Side-chain substitutions in a minibinder against a Streptomyces XRE family regulator

The target is an XRE family transcriptional regulator from Streptomyces: MIRRMNTDSSLDFAARFRRVISVIYPKDLGRPWRDSEIAEGTGLSGTYIGNLRKGTQKPSLENAVKIAKFFGVPLDYFSDSATALAVERDLRKIEALRDARVERIAMRAAGLPPEMQDAALTVVEQLRKAVGLPDGGDDGGDGDDGSDGGDSGDGGGDDRSGGSTPATGRTTDPSGDRPSA

The starting binder has 75 residues: SEEDRERIRAILRELIERAPGYFRNPIIDVEEKYGKGEGDKIGLAAIIWVLRNSSVKDERIDELLDELEELVRRM

Modelled complex:
């Protein structure tokens, strides 16, 4: 039996919505989707998206389905605590991959903040293990909280690149051309 | 190893179709780089690691990852 006081039964759609916005966006975009872009992709109004993100309004089931499809998350991410935890662990891995790309460039510049260097080392060690290279470190951090990395240092996207669309797009060509605007 | 490269791309395309939608962008990025001759072991290893350690349980994905891992080992 789980703890008597848990936050699972009080899952906040707005909090989960803000979380997927911050993590799930195309590489070409280089930043999280804006409310107007989510609105366009879901067929909902930008004002409504903003209200959902702020928590001043709750979505209908039909609208929650549209939002889930836009981000490629299961609908139960917004309502079931076990699903939310499982997807959240996946989102953390996706988020970490983005940091590795940025950090690789920044490490060549030298003088990276220690937290960003630690985050890169974690990702690099995982990649090294995956290709059969020896572990570089034995940083156990036993009894430690392991709270580094994911601090406030994720300023989001740098720049946007053109031509990215939601998941219904192609695998290669001829994506990138958007008939909407 | 041209055959291996073609197989790697085919595996990535199938992973794009089978994995949860929130994984598509990372996999697409790696597949596109590989198609341009810019792919490397690190990108493939990252995809393998992420999917192996994900919440996804799918026998076909596991089979694809096993084959991909073998191909990476030969690089």
């Amino acid at each position: 039996m789980i703890r008597r006081m848990n936050t699972d039964s009080s899952l906040d759609f707005a909090a989960r919505f803000r979380r997927v916005i911050s993590v799930i966006y195309p590489k070409d975009l280089g930043r999280p989707w804006r409310d107007s872009e989510i609105a366009e992709g879901t067929g909902l109004s930008g004002t409504y998206i903003g209200n959902l993100r702020k928590g001043t309004q709750k979505p209908s089931l039909e609208n929650a389905v549209k939002i889930a499809k836009f981000f490629g998350v299961p609908l139960d991410y917004f309502s079931d605590s076990a699903t939310a935890l499982a997807v959240e662990r996946d989102l953390r891995k996706i988020e970490a991959l983005r940091d590795a790309r940025v950090e690789r460039i920044a490490m060549r510049a030298a003088g990276l903040p220690p937290e960003m260097q630690d985050a890169a080392l974690t990702v690099v060690e995982q990649l090294r293990k995956a290709v059969g290279l020896p572990d570089g470190g034995d940083d156990g951090g036993d009894g430690d909280d392991g709270s580094d990395g994911g601090d406030s240092g994720d300023g989001g996207g740098d720049d946007r690149s053109g031509g990215s669309t939601p998941a219904t797009g192609r695998t290669t060509d001829p994506s990138g051309d958007r008939p909407s605007a | 190893s041209e055959e291996d490269r073609e197989r790697i791309r085919a595996i990535l395309r199938e992973l794009i179709e089978r994995a949860p939608g929130y994984f598509r962008n990372p996999i697409i990025d790696v597949e596109e780089k590989y198609g341009k001759g810019e792919g490397d072991k690190i990108g493939l290893a990252a995809i393998i690691w992420v999917l192996r350690n994900s919440s996804v349980k799918d026998e076909r994905i596991d089979e694809l990852l096993d084959e991909l891992e073998e191909l990476v080992r030969r690089m």

No assay stands behind this account: all structures and effects on binding are computed predictions. The site combines a helical stretch of the target, carrying V87, D90, L91, K93, I94 and L97, with its loops around I24 to K27 and G72 to V73. The binder meets it with its second and third helices and the loop that follows. Below, target residues are labelled as such, and all others belong to the binder.

The first candidate carries D29E. D29, in the second helix, forms a salt bridge with target K27. What follows for predicted binding is no net effect, and D29 stays. The longer glutamate trades the salt bridge for a hydrogen bond to that lysine's backbone, apparently an even exchange.

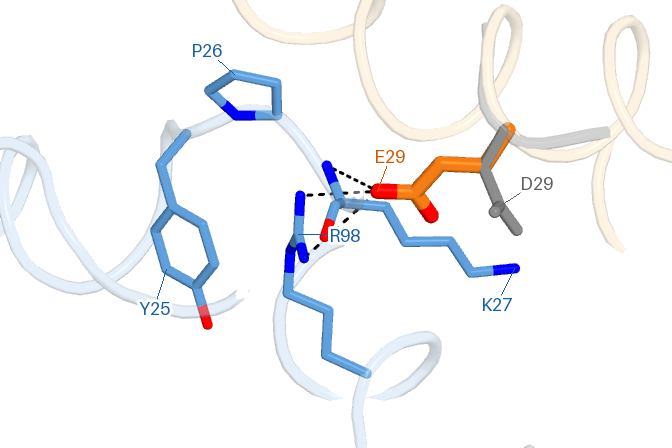
D29E near target P26 and K27, with the old side chain gray, the new one orange and target residues blue. Dashes in these pictures mark polar contacts in a single prediction; the text goes by what most predictions agree on, which may be fewer bonds.

Y22R replaces a second-helix tyrosine that nestles among target I24, V73, V87 and L91 and hydrogen bonds to target G72 and D90. Here is the call: predicted binding is far down. Arginine forms a salt bridge with target D90 but leaves that hydrophobic cluster, suggesting that a charge pair cannot substitute for the ring's packing.

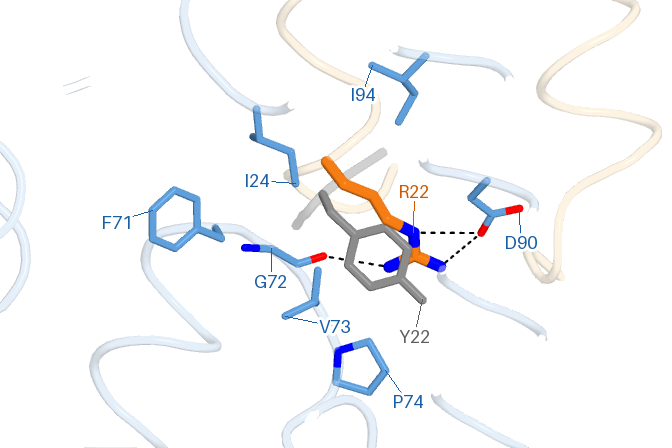
Y22R among target I24, G72, V73, D90 and I94.

V50F enlarges a third-helix valine that rests against target K93 and L97. By prediction, it may render the binder far less potent at binding than the best design so far. The model cannot place this candidate reliably, perhaps because the ring is too large for the space.

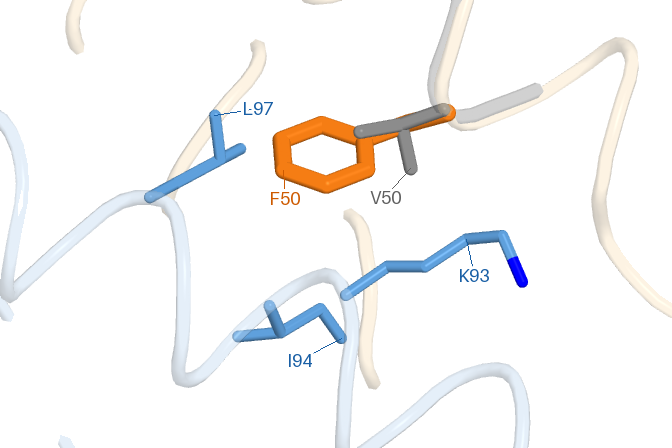
V50F beside target K93, I94 and L97.

N25R changes a second-helix asparagine that touches target P26 and hydrogen bonds to the backbone of target Y25. The substitution reduces predicted affinity. Arginine lies against both residues without making the hydrogen bond, which the shorter amide is probably better placed to form.

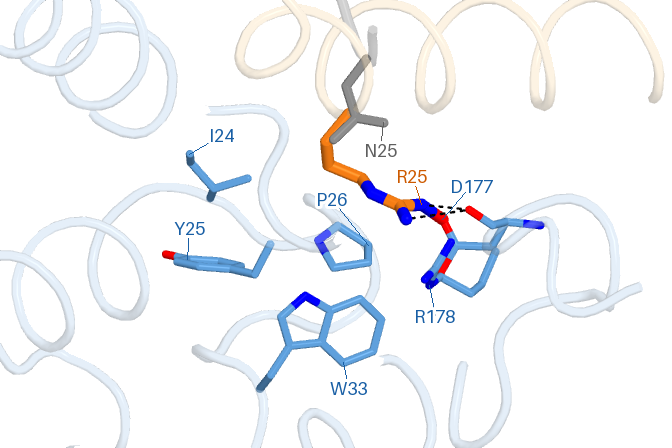
N25R near target I24, Y25 and P26.

The binder is next changed by A46V, at a third-helix alanine that grazes target L97. What follows for modelled binding is impairment. Valine meets that leucine more fully, and in a shifted pose K41 and I42 reach target Q117 and A109, respectively. These added contacts do not explain the decline.

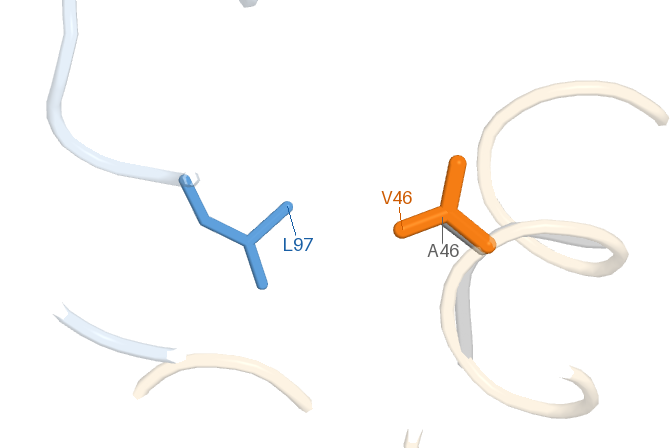
A46V beside target L97.

I42Q, A45K, V50Y and S54R come together. I42 and A45 lack stable contacts, V50 rests against target K93 and L97, and S54 grazes target D90. The call is that predicted binding is far down, and no reliable pose emerges. The ring at position 50 is a suspect, given V50F, but any of the four could contribute.

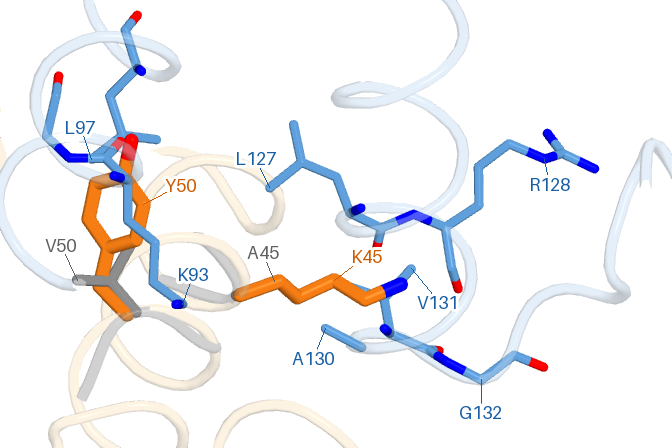
V50Y and A45K with target K93, L97 and V131.

F23W alters a second-helix phenylalanine lying against target D90 and I94. In the model, it may render the binder more potent at binding, and it is carried forward. Tryptophan keeps both contacts and adds a hydrogen bond to target D90. Offering a ring and an NH donor together plausibly outweighs the contacts lost between Y22 and target L91 and between W49 and target K93.

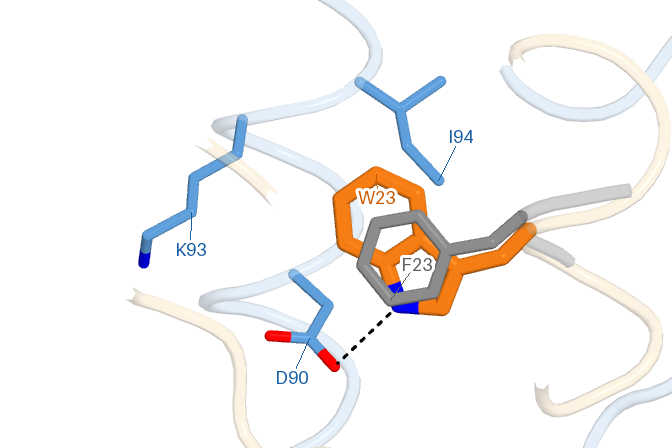
F23W beside target D90, K93 and I94.

Another candidate combines A45Y, S54K, S55N and R73Q. A45 and S54 brush target V131 and D90, respectively, and R73 has no stable partner. S55, in the loop, touches target A86 and hydrogen bonds to target D90 through both backbone and side chain. The substitutions greatly reduce predicted affinity. N55 keeps a bond to target D90 but loses the backbone bond and the alanine contact, while the other three engage nothing steadily. A disturbed loop may be part of the cost.

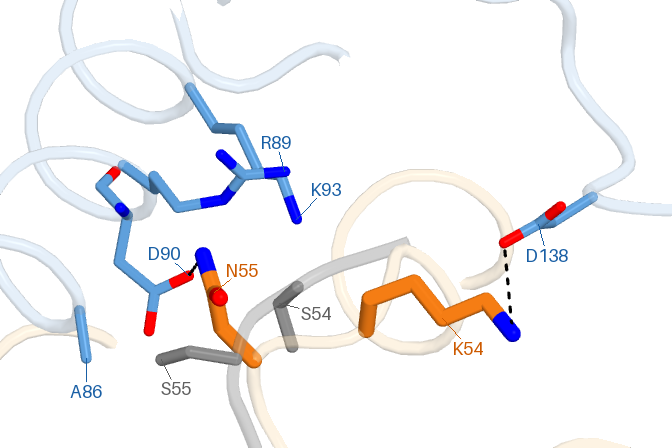
S55N and S54K near target A86, D90 and K93.

S54N alone changes the loop serine that brushes target D90. What follows for computed binding is severe impairment. Asparagine only skims target D90 and K93, but the binder shifts and W23 loses its hydrogen bond. That loss may matter more than the contacts gained by W23 with target K93 and by I42 with target M107.

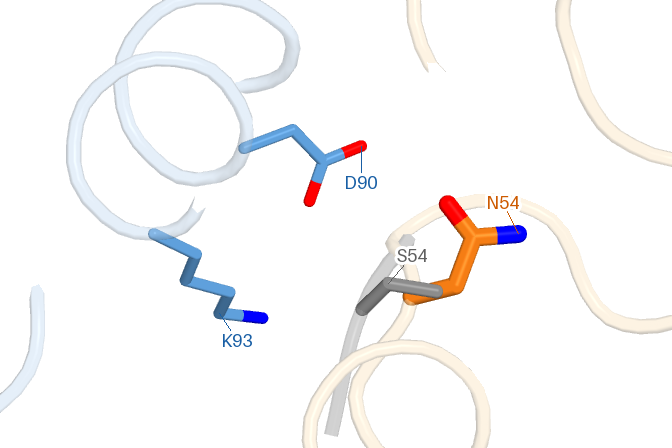
S54N beside target D90 and K93.

G43W puts a large side chain on a third-helix glycine with no stable contact. Here the call is that predicted binding is up, and W43 joins W23 in the best design so far. The ring reaches target E103 and A106, probably extending the interface over surface that glycine could not cover.

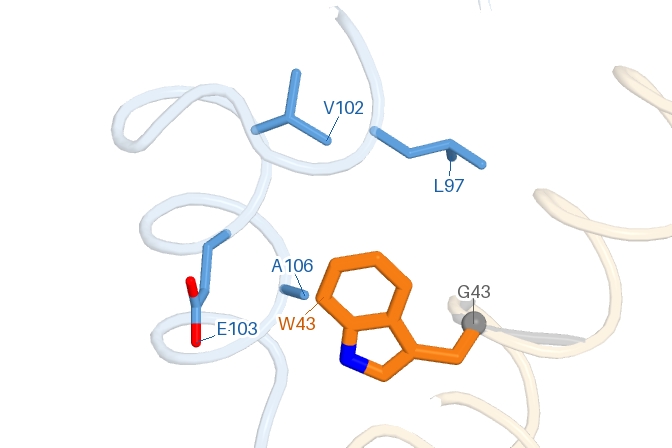
G43W near target E103 and A106.

E32W, K33W, S54F and S55H introduce four rings. E32 has no stable partner, K33 sits near the like charge of target K27, and the serines meet target D90 as before. The set may render the binder far less potent at binding, according to the prediction. No dependable pose is found, so crowding of the serine loop is only a guess at the cause.

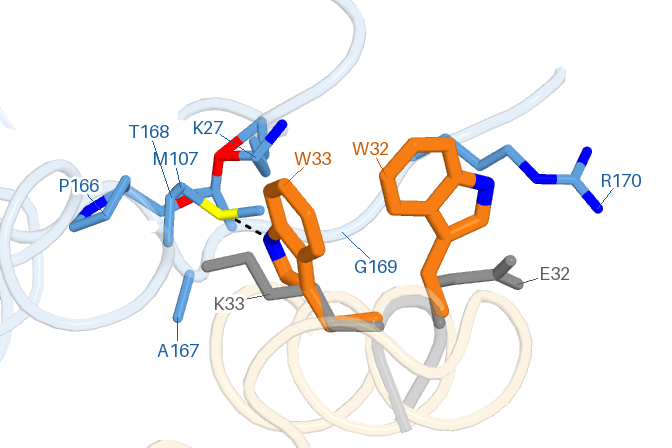
K33W and E32W with target K27, M107 and R170.

E38K reverses the charge of a loop residue that skims target A110 and G111. The substitution is about neutral for predicted affinity and is not kept. Lysine settles against target A110, a peripheral contact that seems to be worth little.

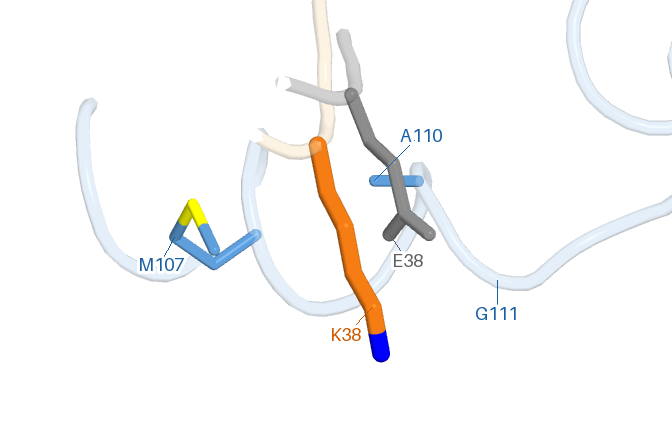
E38K near target M107, A110 and G111.

The binder is then changed by I28E, at a second-helix isoleucine touching target A181. What follows for predicted binding is a large impairment. Glutamate finds no stable partner, and W23 loses its hydrogen bond to target D90. Trading a hydrophobic side chain for a charge may act indirectly here, by changing how the helix sits.

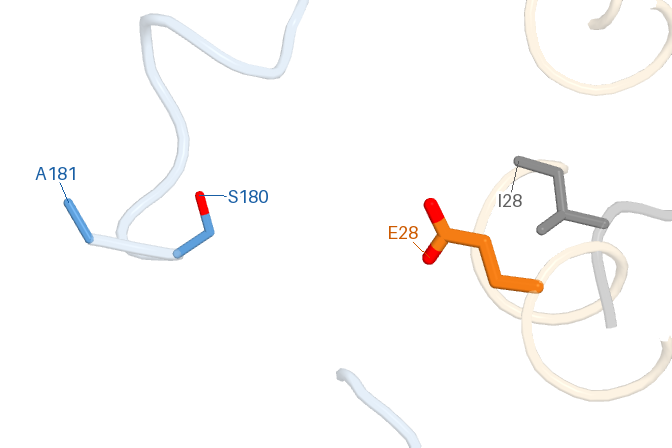
I28E beside target S180 and A181.

A19V, P26Y, E32D and I47L arrive together. P26 lies against target I94, I47 grazes target L97, and the other two have no lasting contacts. The call is that modelled binding is up, and all four are carried forward. Y26 now rests on target L97 and Y22 regains target L91, while V19, D32 and L47 hold no stable contacts. Replacing a helical proline with a ring that reaches a leucine could help, but its share is not isolated.

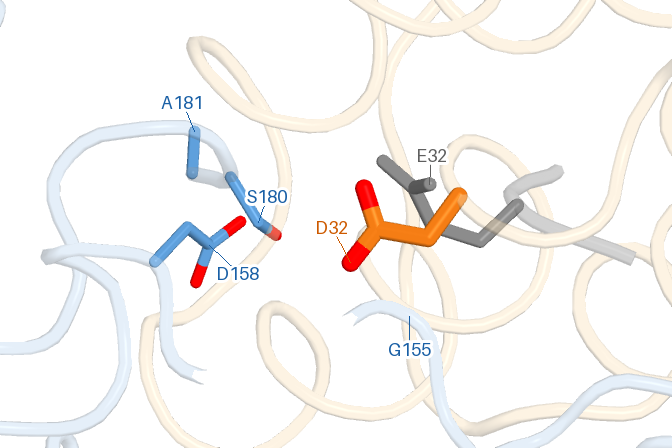
E32D with target G155, D158, S180 and A181.

K36E, E38R, G39S and A46L alter the third helix and the loop before it. E38 and G39 skim the surface around target A110, while K36 and A46 have no steady partners. This candidate is expected to bind about as potently as the best design so far, which stays unchanged. S39 reaches target M107 and L46 reaches target L97, but E36 and R38 remain unengaged. The effects may be small or may cancel.

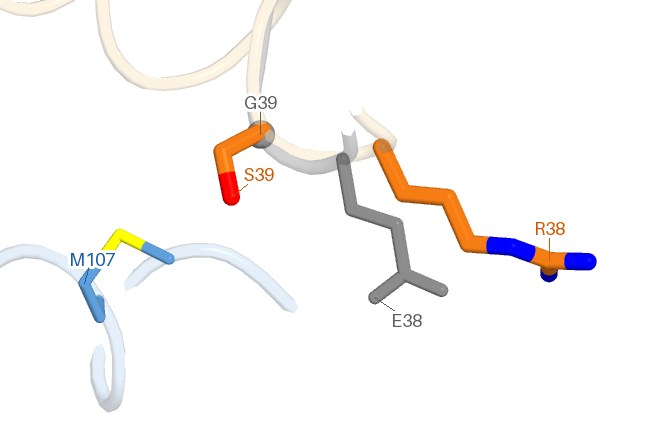
G39S and E38R near target M107.

In the candidate with N25H, I28L, V56T and D58N, the old N25 lies against target Y25 and P26, I28 grazes target R170, and the two loop residues lack stable contacts. The substitutions reduce computed affinity. Histidine adds a contact with target I24, but W23 loses its bond to target D90 and S55 leaves target A86. Those losses are a plausible cause, though no single substitution can be blamed.

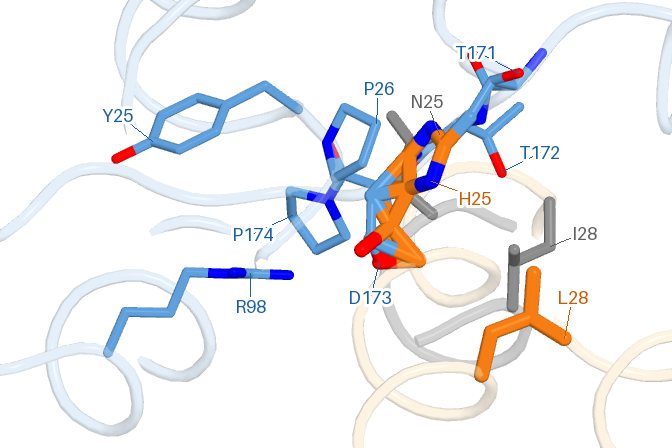
N25H and I28L with target Y25, P26 and R98.

The binder is changed by V19A, R24K, N25K and E38K. V19 has no stable partner, R24 sits near the like charge of target R178, N25 touches target Y25 and P26, and E38 skims target A110 and G111. What follows for predicted binding is severe impairment. K25 meets target I24 but approaches target R178, and K38 touches target A110. D29 switches its salt bridge from target K27 to target R98, K41 pairs with target D118, and Y22 loses target L91. The new charge pairs apparently fail to compensate for the rearrangement.

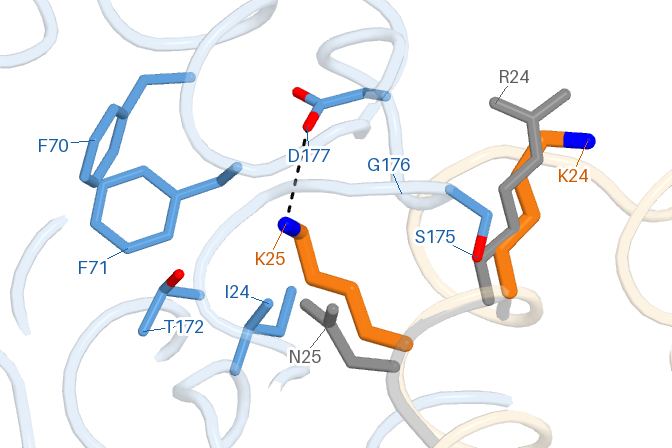
N25K and R24K with target I24, F71 and D177.

The best design overall carries A19V, F23W, P26Y, E32D, G43W and I47L, and is predicted to bind far better than the start, with a confidently modelled interface: SEEDRERIRAILRELIERVPGYWRNYIIDVEDKYGKGEGDKIWLAALIWVLRNSSVKDERIDELLDELEELVRRM

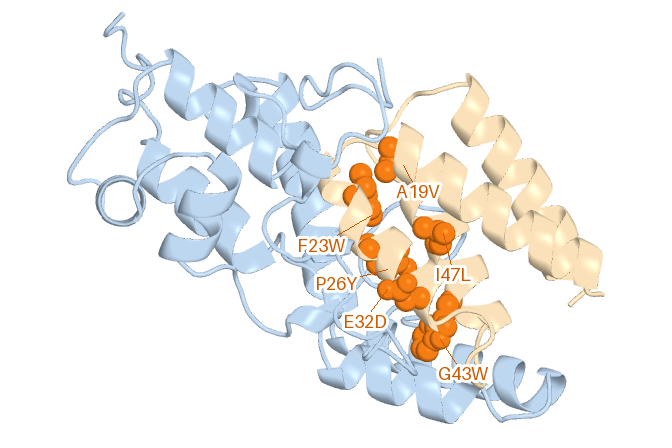
The final complex, with the target pale blue, the binder pale orange and the substituted side chains as orange spheres.

The predictions favor a binder that surrounds target D90 with hydrogen bond donors while covering the hydrophobic surface nearby. Y22 and W23 do both jobs with rings that carry a donor, and the small S55 bonds to the same aspartate from the loop. The backbones of G21 and Y22 hold target G72, while N25 and an acidic residue at 29 meet the target's Y25 to K27 loop. A large ring is favored at 43, against target A106 and M107 in the final model. Y26 covers target L97, though its support comes only from a combined change.

The predictions also favor keeping a compact valine at 50 and serines at 54 and 55. They argue against arginine at 22 or 25, glutamate at 28, rings at 50 and larger residues at 54. An added contact or salt bridge is not enough to expect tighter binding, especially when it comes with a shift that breaks the bond between W23 and target D90.